# Substitutions in an antibody Fv against a Thermomonosporaceae peptidoglycan-binding protein

The target is a peptidoglycan-binding protein from Thermomonosporaceae: MRLEQRFAETALRAGGIRWRSTGGCSDRTVRTCTSFEGVRWGTIKGVIDFAESSGCEITITGGTERGHAPGTYSHANGYKLDIAPGRCVDAAIKRYPSAGTRGDGARLYRSPDGTVFAREKDHWDITFR

The starting Fv, with each chain numbered sequentially: VH: QVQLQESGPGLVKPSETLSLTCTVSGFSVSKGLWHWVRQAPGKGLEWLGVIDFSLRTSYNTPFTSRLTISVDTSKNQFSLKLSSVTAADTAVYYCARQSNLTFDHWGQGTLVTVSS VL: EIVLTQSPDFQSVTPKEKVTITCRASQSVFILLHWYQQKPDQSPKLLIKHASSLESGIPSRFSGSGSGTDFTLTINSLEAEDAATYYCQQSASWPLTFGQGTKLEIK

Predicted starting complex, target first:
Amino acid sequence: MRLEQRFAETALRAGGIRWRSTGGCSDRTVRTCTSFEGVRWGTIKGVIDFAESSGCEITITGGTERGHAPGTYSHANGYKLDIAPGRCVDAAIKRYPSAGTRGDGARLYRSPDGTVFAREKDHWDITFR
Amino acid sequence: QVQLQESGPGLVKPSETLSLTCTVSGFSVSKGLWHWVRQAPGKGLEWLGVIDFSLRTSYNTPFTSRLTISVDTSKNQFSLKLSSVTAADTAVYYCARQSNLTFDHWGQGTLVTVSS
Amino acid sequence: EIVLTQSPDFQSVTPKEKVTITCRASQSVFILLHWYQQKPDQSPKLLIKHASSLESGIPSRFSGSGSGTDFTLTINSLEAEDAATYYCQQSASWPLTFGQGTKLEIK
């Protein structure tokens, strides 16, 4: 089940979740935008669940916009969100079991429901299956 | 087990401020999204507002100038203040926790009557 | 603001019967439509979330369906304890709104 941008934004706002982009936009075709167009409901529900369980302030910095790696469980396919790191978010994710290190050096953590958190240079790349 | 309990005066004079507190147990008030909802006698449910993790608030349009929702983490409580009340503000007031974009826990409700 | 219109406003029902209550939204709410039960002098109780997901602890005779603007709450075999007022509520747009309520009474 895939969402239009406006429904994803409303659900996120209702869940107390923020987002921002370096380009100040939401156009899916633009790398510097943050888009939710075509995102899975499971992905949006997943980040809302994470916000609730962690009690952390969440800021999304990447969604379905261009400029992300391809794949079945990709940003473009609506499986991934990027969130800003921070003291609360980092501590909450690191309580999950380590799931090793990705080929590019990102450390991985896996929640009990199978969500994978990858620590990248300036954000967490989260995969909601 | 999460429980919510409203408290405050049951009678408020017109033009004064209605003030209620919701005491939360079994869950940290700093980690939730907290709502106030009211129900006039014999009427339906009316959403008043919410306060989130970052203490940001959103209020229903008719109440934006009169309503304040706040949190006291030391007492594990959140509160409602509604200024300049009239008889139209007579209602049962409920506090509620948001989970999964729904209200999964409610207080028992407290009747506030606005009367001279 | 999204107006939720329930139908019927009131229904007198016989135990064991199937009961259907509808909620129509003035504009699409996707699946962000939820159902509550309120018995006299009690606070509301969450029954159904996200149009069709049954809340934990709620009897399986309750079910929900729909998306967009048209939603249905179904009680498949009514029990006497189900006499209550039922409200739909949307979380798709600010302000959050409730339907006007549907009161069920036992014949």
């Amino acid at each position: 089940m895939r969402l239009e941008q406006r429904f994803a934004e409303t659900a996120l706002r209702a869940g107390g979740i923020r987002w921002r982009s370096t380009g100040g936009c939401s156009d899916r075709t633009v790398r510097t935008c943050t888009s939710f167009e075509g995102v899975r409901w499971g992905t949006i529900k997943g980040v809302i669940d994470f916000a609730e369980s962690s009690g952390c302030e969440i800021t999304i910095t990447g969604g379905t916009e261009r400029g992300h790696a391809p794949g079945t469980y990709s940003h473009a396919n609506g499986y991934k969100l990027d969130i800003a790191p921070g003291r609360c978010v980092d501590a909450a994710i690191k309580r999950y079991p380590s799931a090793g290190t990705r080929g590019d050096g990102a450390r991985l953590y896996r929640s009990p429901d199978g969500t994978v958190f990858a620590r990248e240079k300036d954000h967490w790349d989260i995969t909601f299956r | 087990q999460v429980q919510l309990q409203e408290s405050g005066p049951g009678l408020v004079k017109p033009s004064e401020t209605l003030s209620l507190t919701c005491t939360v147990s079994g869950f940290s008030v700093s980690k939730g999204l907290w709502h106030w909802v009211r129900q006039a006698p014999g009427k339906g449910l009316e959403w008043l507002g919410v306060i989130d993790f970052s203490l940001r608030t959103s209020y229903n349009t008719p109440f934006t100038s009169r309503l304040t929702i706040s949190v006291d983490t030391s007492k594990n409580q959140f509160s409602l203040k509604l200024s300049s009340v009239t008889a139209a503000d007579t209602a049962v007031y409920y506090c509620a926790r948001q989970s999964n974009l729904t209200f999964d826990h409610w207080g028992q409700g407290t009747l506030v009557t606005v009367s001279s | 603001e999204i107006v939720l219109t329930q139908s019927p406003d009131f229904q007198s029902v016989t135990p064991k019967e199937k009961v259907t209550i509808t909620c129509r939204a003035s504009q699409s709410v996707f699946i962000l439509l939820h159902w509550y039960q309120q018995k006299p002098d009690q606070s509301p109780k969450l029954l159904i979330k996200h149009a069709s997901s049954l809340e934990s602890g709620i009897p399986s005779r309750f079910s929900g369906s729909g998306s967009g603007t048209d939603f249905t709450l179904t009680i498949n075999s009514l029990e006497a304890e189900d006499a209550a007022t039922y409200y739909c509520q949307q979380s798709a747009s600010w302000p959050l709104t409730f339907g006007q309520g549907t009161k069920l009474e036992i014949k």

The structures and binding outcomes here are all computed predictions, with no affinity measurements behind them.

1. Heavy L101H is predicted to bind far worse than the starting design. This CDR-H3 leucine rests on target A11, A14 and I48, a nonpolar patch of helical residues, and with histidine the Fv can no longer be placed with confidence. The likely difficulty is burying a polar ring against side chains that offer it no hydrogen bonds. The starting design remains the current lead.

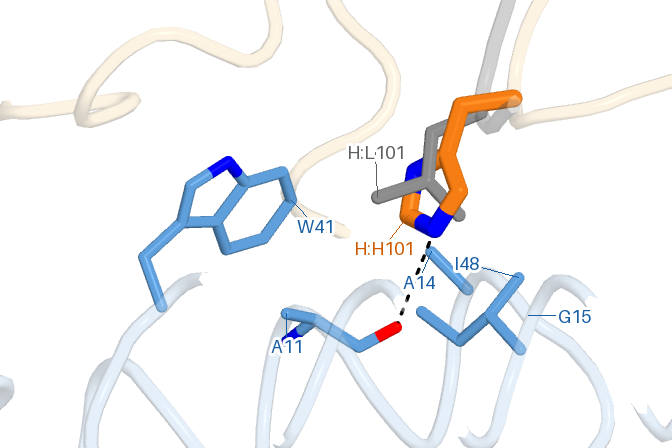
Heavy L101H, with the old side chain in gray, the new one in orange, and target A11, A14, G15, W41 and I48 in blue. Here and below, any dashes link polar atoms that lie close in one sampled model; a bond that most other predictions lack is treated as absent in the text.

2. Light S28T with light L32F leaves predicted binding about the same. In CDR-L1, threonine lies against target F7 as serine does, while phenylalanine keeps the leucine's contacts with target A11 and W41 and also reaches F7 and T10. Heavy N100 picks up target K45, but heavy L101 loses target I48. There seems to be room for a larger hydrophobic residue, though the pair brings no net benefit and is not kept.

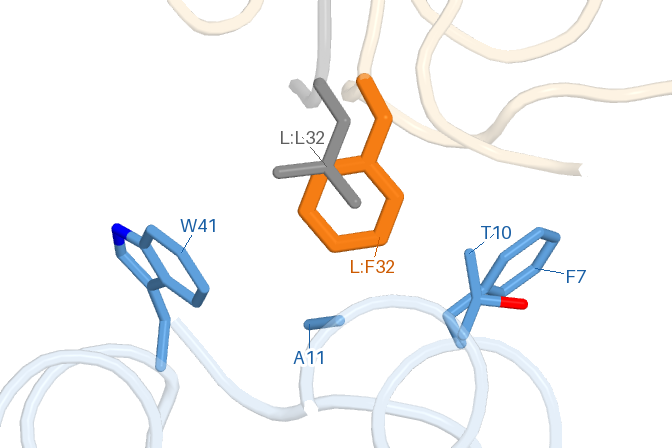
Light L32F beside target F7, T10, A11 and W41.

3. The variant carrying heavy S54T and R56P is predicted to bind far worse. In the current lead, these CDR-H2 residues both make hydrogen bonds: the serine to target E57, and the arginine to the backbone of target G16. The variant has no reliable pose to inspect. Proline cannot donate the arginine's hydrogen bond and may distort the loop, but its effect cannot be separated from the threonine's.

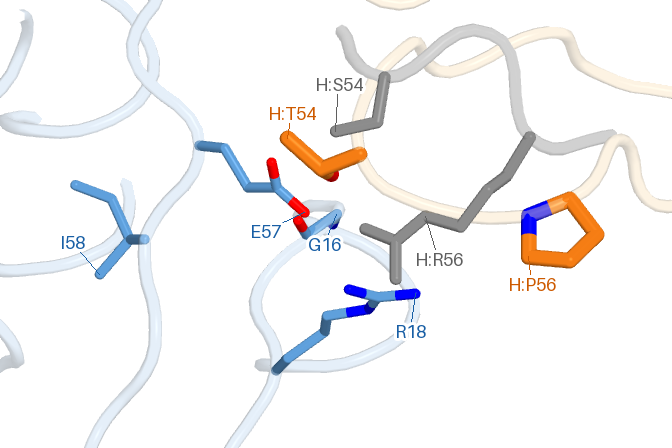
Heavy S54T and R56P laid onto the earlier design's pose, near target G16, R18, E57 and I58.

4. With heavy N100V and light S53E, the Fv is predicted to bind better. In CDR-H3, valine trades the asparagine's hydrogen bond to target D49 for packing against K45 and I48, and the backbone hydrogen bond to target E52 survives. In CDR-L2, a serine with no lasting contact becomes a glutamate that forms a salt bridge with target K45. The two plausibly suit both parts of that lysine, its aliphatic stem and charged tip, though neither is tested alone. Hydrogen bonds from heavy S54 to target E57 and heavy S99 to target E52 are lost. This variant becomes the current lead.

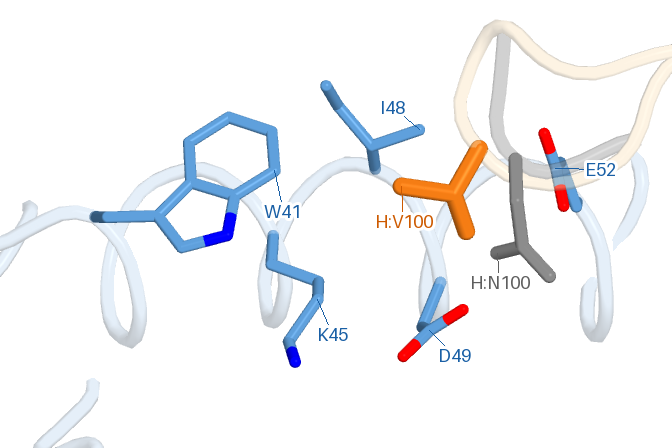
Heavy N100V among target W41, K45, I48, D49 and E52.

5. Heavy S99G makes predicted binding far worse. The CDR-H3 serine only grazes target E52, and the glycine only grazes target A14, with the Fv now in a different pose. So slight a contact hardly explains the loss. Glycine may instead loosen the loop that presents heavy V100 and L101.

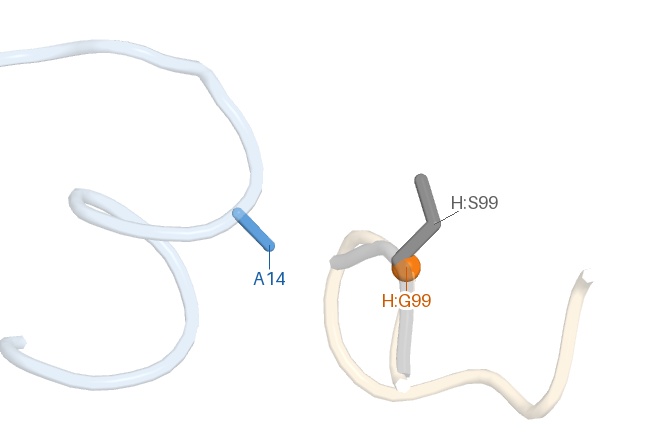
Heavy S99G near target A14, with the old binder laid onto the new pose.

6. Combining heavy F53N and S54H gives a variant predicted to bind worse. The phenylalanine sits against target A51, whereas asparagine merely brushes G55 and C56. Histidine makes fuller contact with target E57 than the serine does, but heavy R56 loses its salt bridge to that glutamate. Either the reduced nonpolar contact or the broken charge pair could account for the decline.

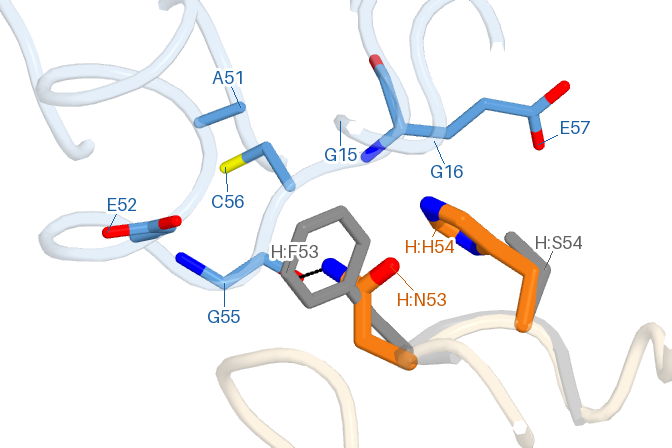
Heavy F53N and S54H, with target residues including A51, G55, C56 and E57.

7. Light V29W is predicted to bind far worse than the current lead. The valine has only marginal contact with target F7, and the tryptophan variant yields no trustworthy complex. This CDR-L1 position commonly points inward to support the loop, so a bulky indole may displace the neighbouring residues that meet the target.

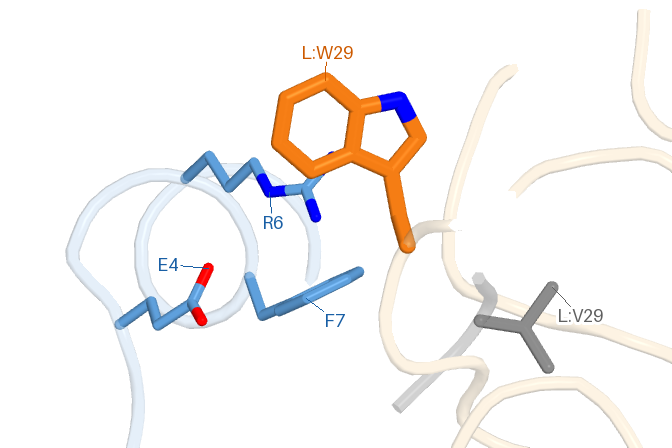
Light V29W laid onto the earlier design's pose, near target E4, R6 and F7.

8. For heavy L33I with heavy F53Y, the prediction is worse binding. The CDR-H1 leucine touches target G15 and the phenylalanine touches A51. In the variant the Fv sits differently, with isoleucine against target T10 and tyrosine hydrogen bonding to E9 while leaning on R13. Both substitutions look conservative, yet together they change the pose, and the new contacts apparently do not make up for the old ones.

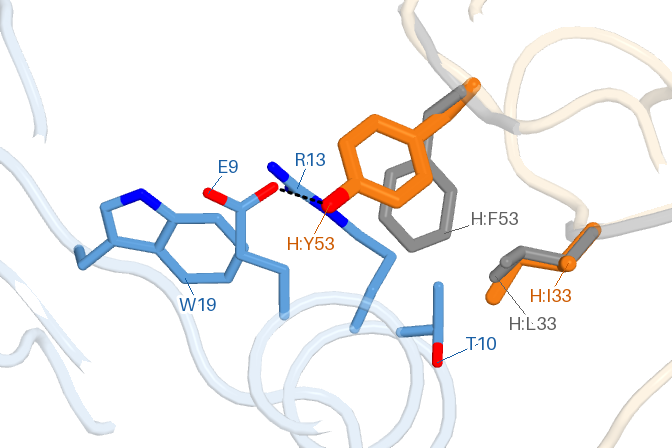
Heavy L33I and F53Y near target E9, T10, R13 and W19, with the old binder laid onto the new pose.

9. Heavy K31N plus light H50W is predicted to bind worse. The CDR-H1 lysine lies along target G55, while asparagine finds no steady partner. In CDR-L2, tryptophan retains the histidine's contact with target W41 and adds K45. The pose also changes, perhaps because one side of the interface loses a contact as the other gains bulk.

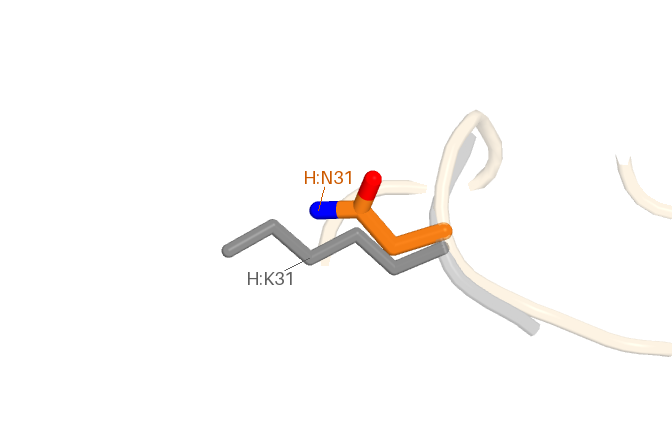
Heavy K31N, with the old binder laid onto the new pose and no target residue close enough to draw.

10. Pairing heavy Q98K with heavy L101H makes the predicted binding far worse. In the current lead, the glutamine hydrogen bonds to the backbone of target A14 and the leucine covers A11 and A14. No dependable pose emerges once both CDR-H3 residues are replaced. The histidine is damaging alone in variant 1 and may suffice here, so we learn little about the lysine.

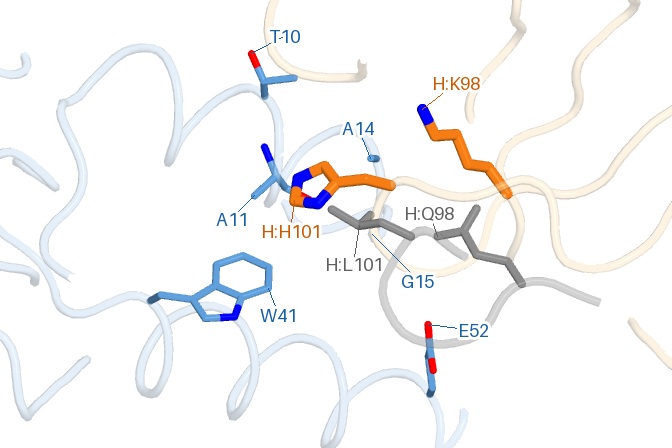
Heavy Q98K and L101H with target T10, A11, A14, G15, W41 and E52.

11. Heavy L33Y is predicted to bind better. Where leucine simply touches target G15, tyrosine hydrogen bonds to its backbone and also lies against target E52. The neighbours adjust: heavy G32 gains a backbone-to-backbone hydrogen bond with target E52, and heavy Q98 switches its hydrogen bond from target A14 to E52. Heavy F53 gives up target A51 and gains E57, and heavy R56 leaves target R18. The benefit probably comes from a ring long enough to span G15 and E52, together with the polar network around that glutamate. This is now the current lead.

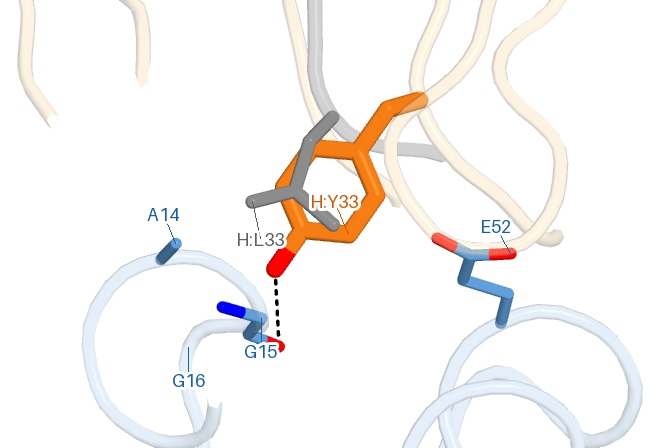
Heavy L33Y with target A14, G15, G16 and E52.

12. Predicted binding is essentially unchanged by heavy F53P. Phenylalanine stretches across target G55, C56 and E57, while proline reaches only G55, and heavy Q98 adds packing against target E52. An aromatic ring therefore seems dispensable at this position in this background. The current lead keeps its phenylalanine.

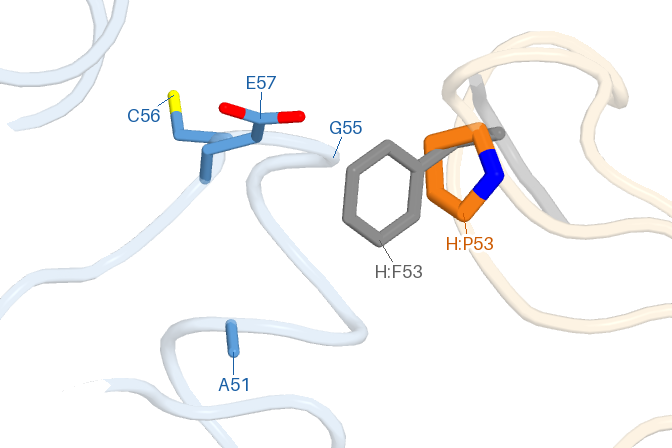
Heavy F53P next to target A51, G55, C56 and E57.

13. Heavy Q98H together with light L32H is predicted to bind far worse. The substitutions remove a glutamine that hydrogen bonds to target E52 and a leucine that contacts target A11, and the variant's position on the target is uncertain. Histidine could have the wrong geometry for the first role or be too polar for the second, and this pair cannot tell us which.

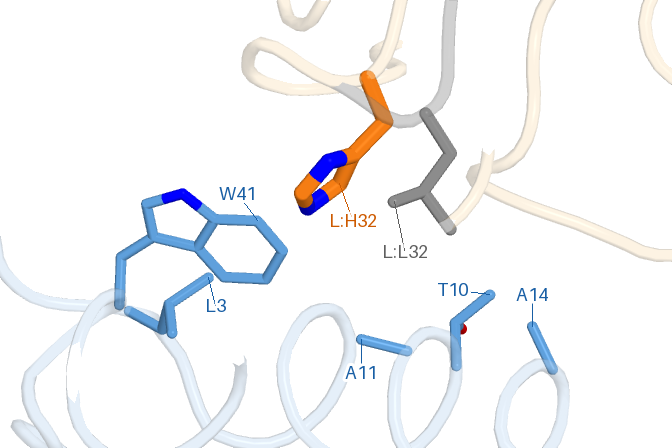
Light L32H with target L3, T10, A11, A14 and W41.

14. With heavy S99Q, the Fv is predicted to bind about as well as before. Serine scarcely reaches target E52, whereas the longer glutamine hydrogen bonds to target D49. Such a bond may only repay the cost of shedding water and ordering a flexible side chain. The substitution is not carried forward, but its tolerance fits the idea that glycine's problem here is backbone freedom.

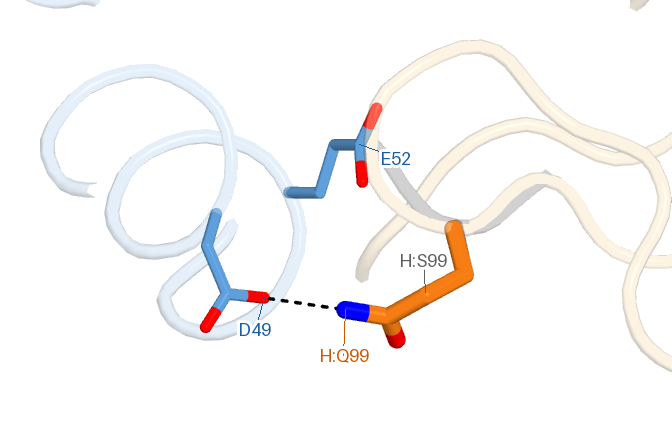
Heavy S99Q near target D49 and E52.

15. The combination of heavy F53Y and L101H is predicted to bind far worse. Tyrosine stays on target G55 and C56, loses E57 and adds a hydrogen bond to the C56 backbone. Histidine contacts target A11 and A14 and hydrogen bonds to the A11 backbone, but lacks the leucine's contact with target I48 and its backbone bond to E52. Given variant 1, the histidine is the likelier cause, even with a polar partner available.

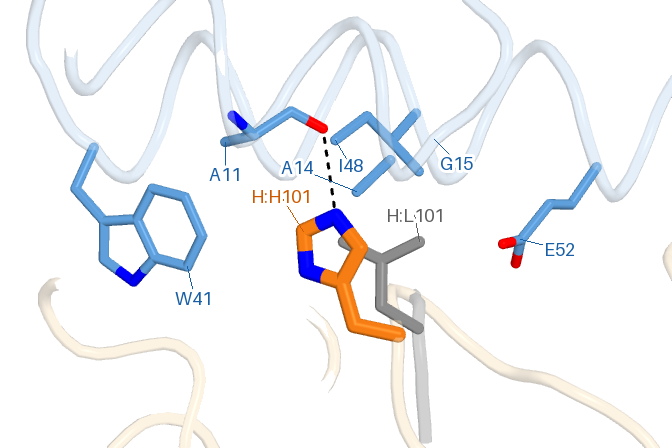
Heavy L101H among target A11, A14, G15, W41, I48 and E52.

16. Light W94R gives a variant predicted to bind better. Although this CDR-L3 tryptophan touches target A14 in the starting design, it has no persistent contact in the current lead, and arginine makes none either. The only other change is that light I31 loses target M1, so the contacts do not explain the gain. The variant takes over as the current lead.

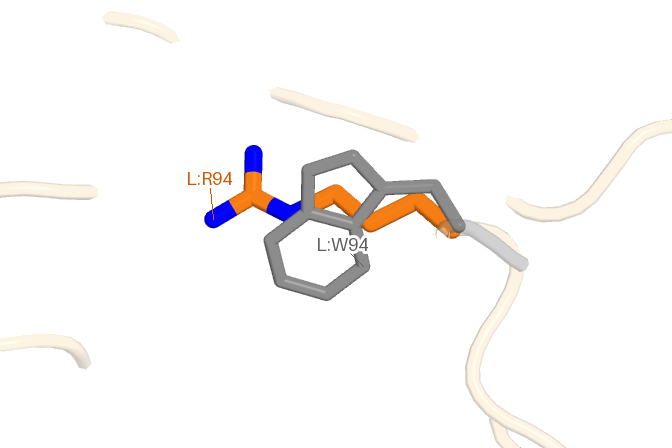
Light W94R, with no target residue close enough to draw.

17. Heavy Y33T is predicted to bind worse. Threonine keeps neither the tyrosine's hydrogen bond to target G15 nor its contact with E52. Heavy K31 also comes away from target S54 and G55, and heavy G32 loses its backbone bond to target E52, although light I31 regains target M1. A hydroxyl alone appears insufficient without the ring's reach, so the tyrosine stays.

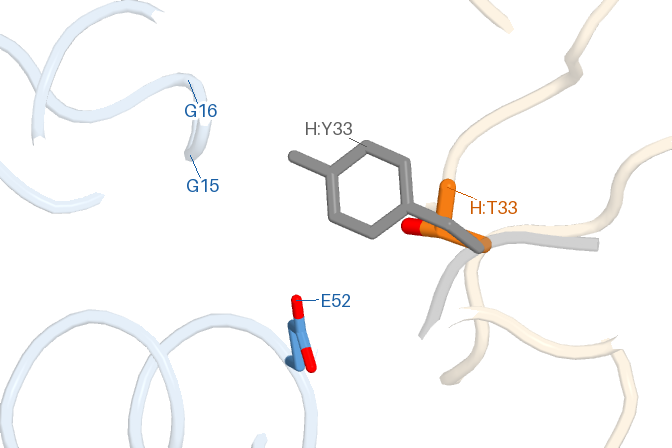
Heavy Y33T with target G15, G16 and E52.

The best design is variant 16, which carries heavy L33Y and N100V with light S53E and W94R, and is predicted to bind far better than the start: VH: QVQLQESGPGLVKPSETLSLTCTVSGFSVSKGYWHWVRQAPGKGLEWLGVIDFSLRTSYNTPFTSRLTISVDTSKNQFSLKLSSVTAADTAVYYCARQSVLTFDHWGQGTLVTVSS VL: EIVLTQSPDFQSVTPKEKVTITCRASQSVFILLHWYQQKPDQSPKLLIKHASELESGIPSRFSGSGSGTDFTLTINSLEAEDAATYYCQQSASRPLTFGQGTKLEIK

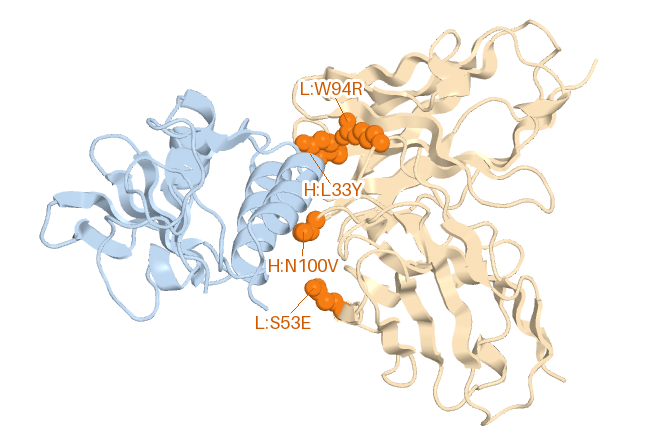
The final complex, with the target in pale blue, the binder in pale orange and the side chains that differ from the start as orange spheres.

The predictions favor a binder that surrounds target E52 with hydrogen bonds and covers the nonpolar helical surface beside it. In the confidently modelled final complex, that glutamate engages heavy Q98 and the backbones of heavy G32, V100 and L101. Tyrosine is the preferred residue tried at heavy 33, where it links target E52 to G15. Leucine is favored at heavy 101, over target A14 and I48, while the hydrophobic light F30, I31 and L32 cover target L3, F7, A11 and W41.

Around this core, the predictions favor complementary charge. Light E53 pairs with target K45, which heavy V100 and light H50 also contact, and heavy R56 pairs with target E57. Arginine is preferred to tryptophan at light 94, for no evident structural reason. There is some latitude for proline at heavy 53, glutamine at heavy 99, and threonine at light 28 together with phenylalanine at light 32.

The clearest things to avoid, on these predictions, are histidine at heavy 101, glycine at heavy 99, tryptophan at light 29 and, less severely, threonine at heavy 33. Proline at heavy 56, histidine at light 32 and replacements of heavy Q98 are also suspect, though each appears only alongside another substitution.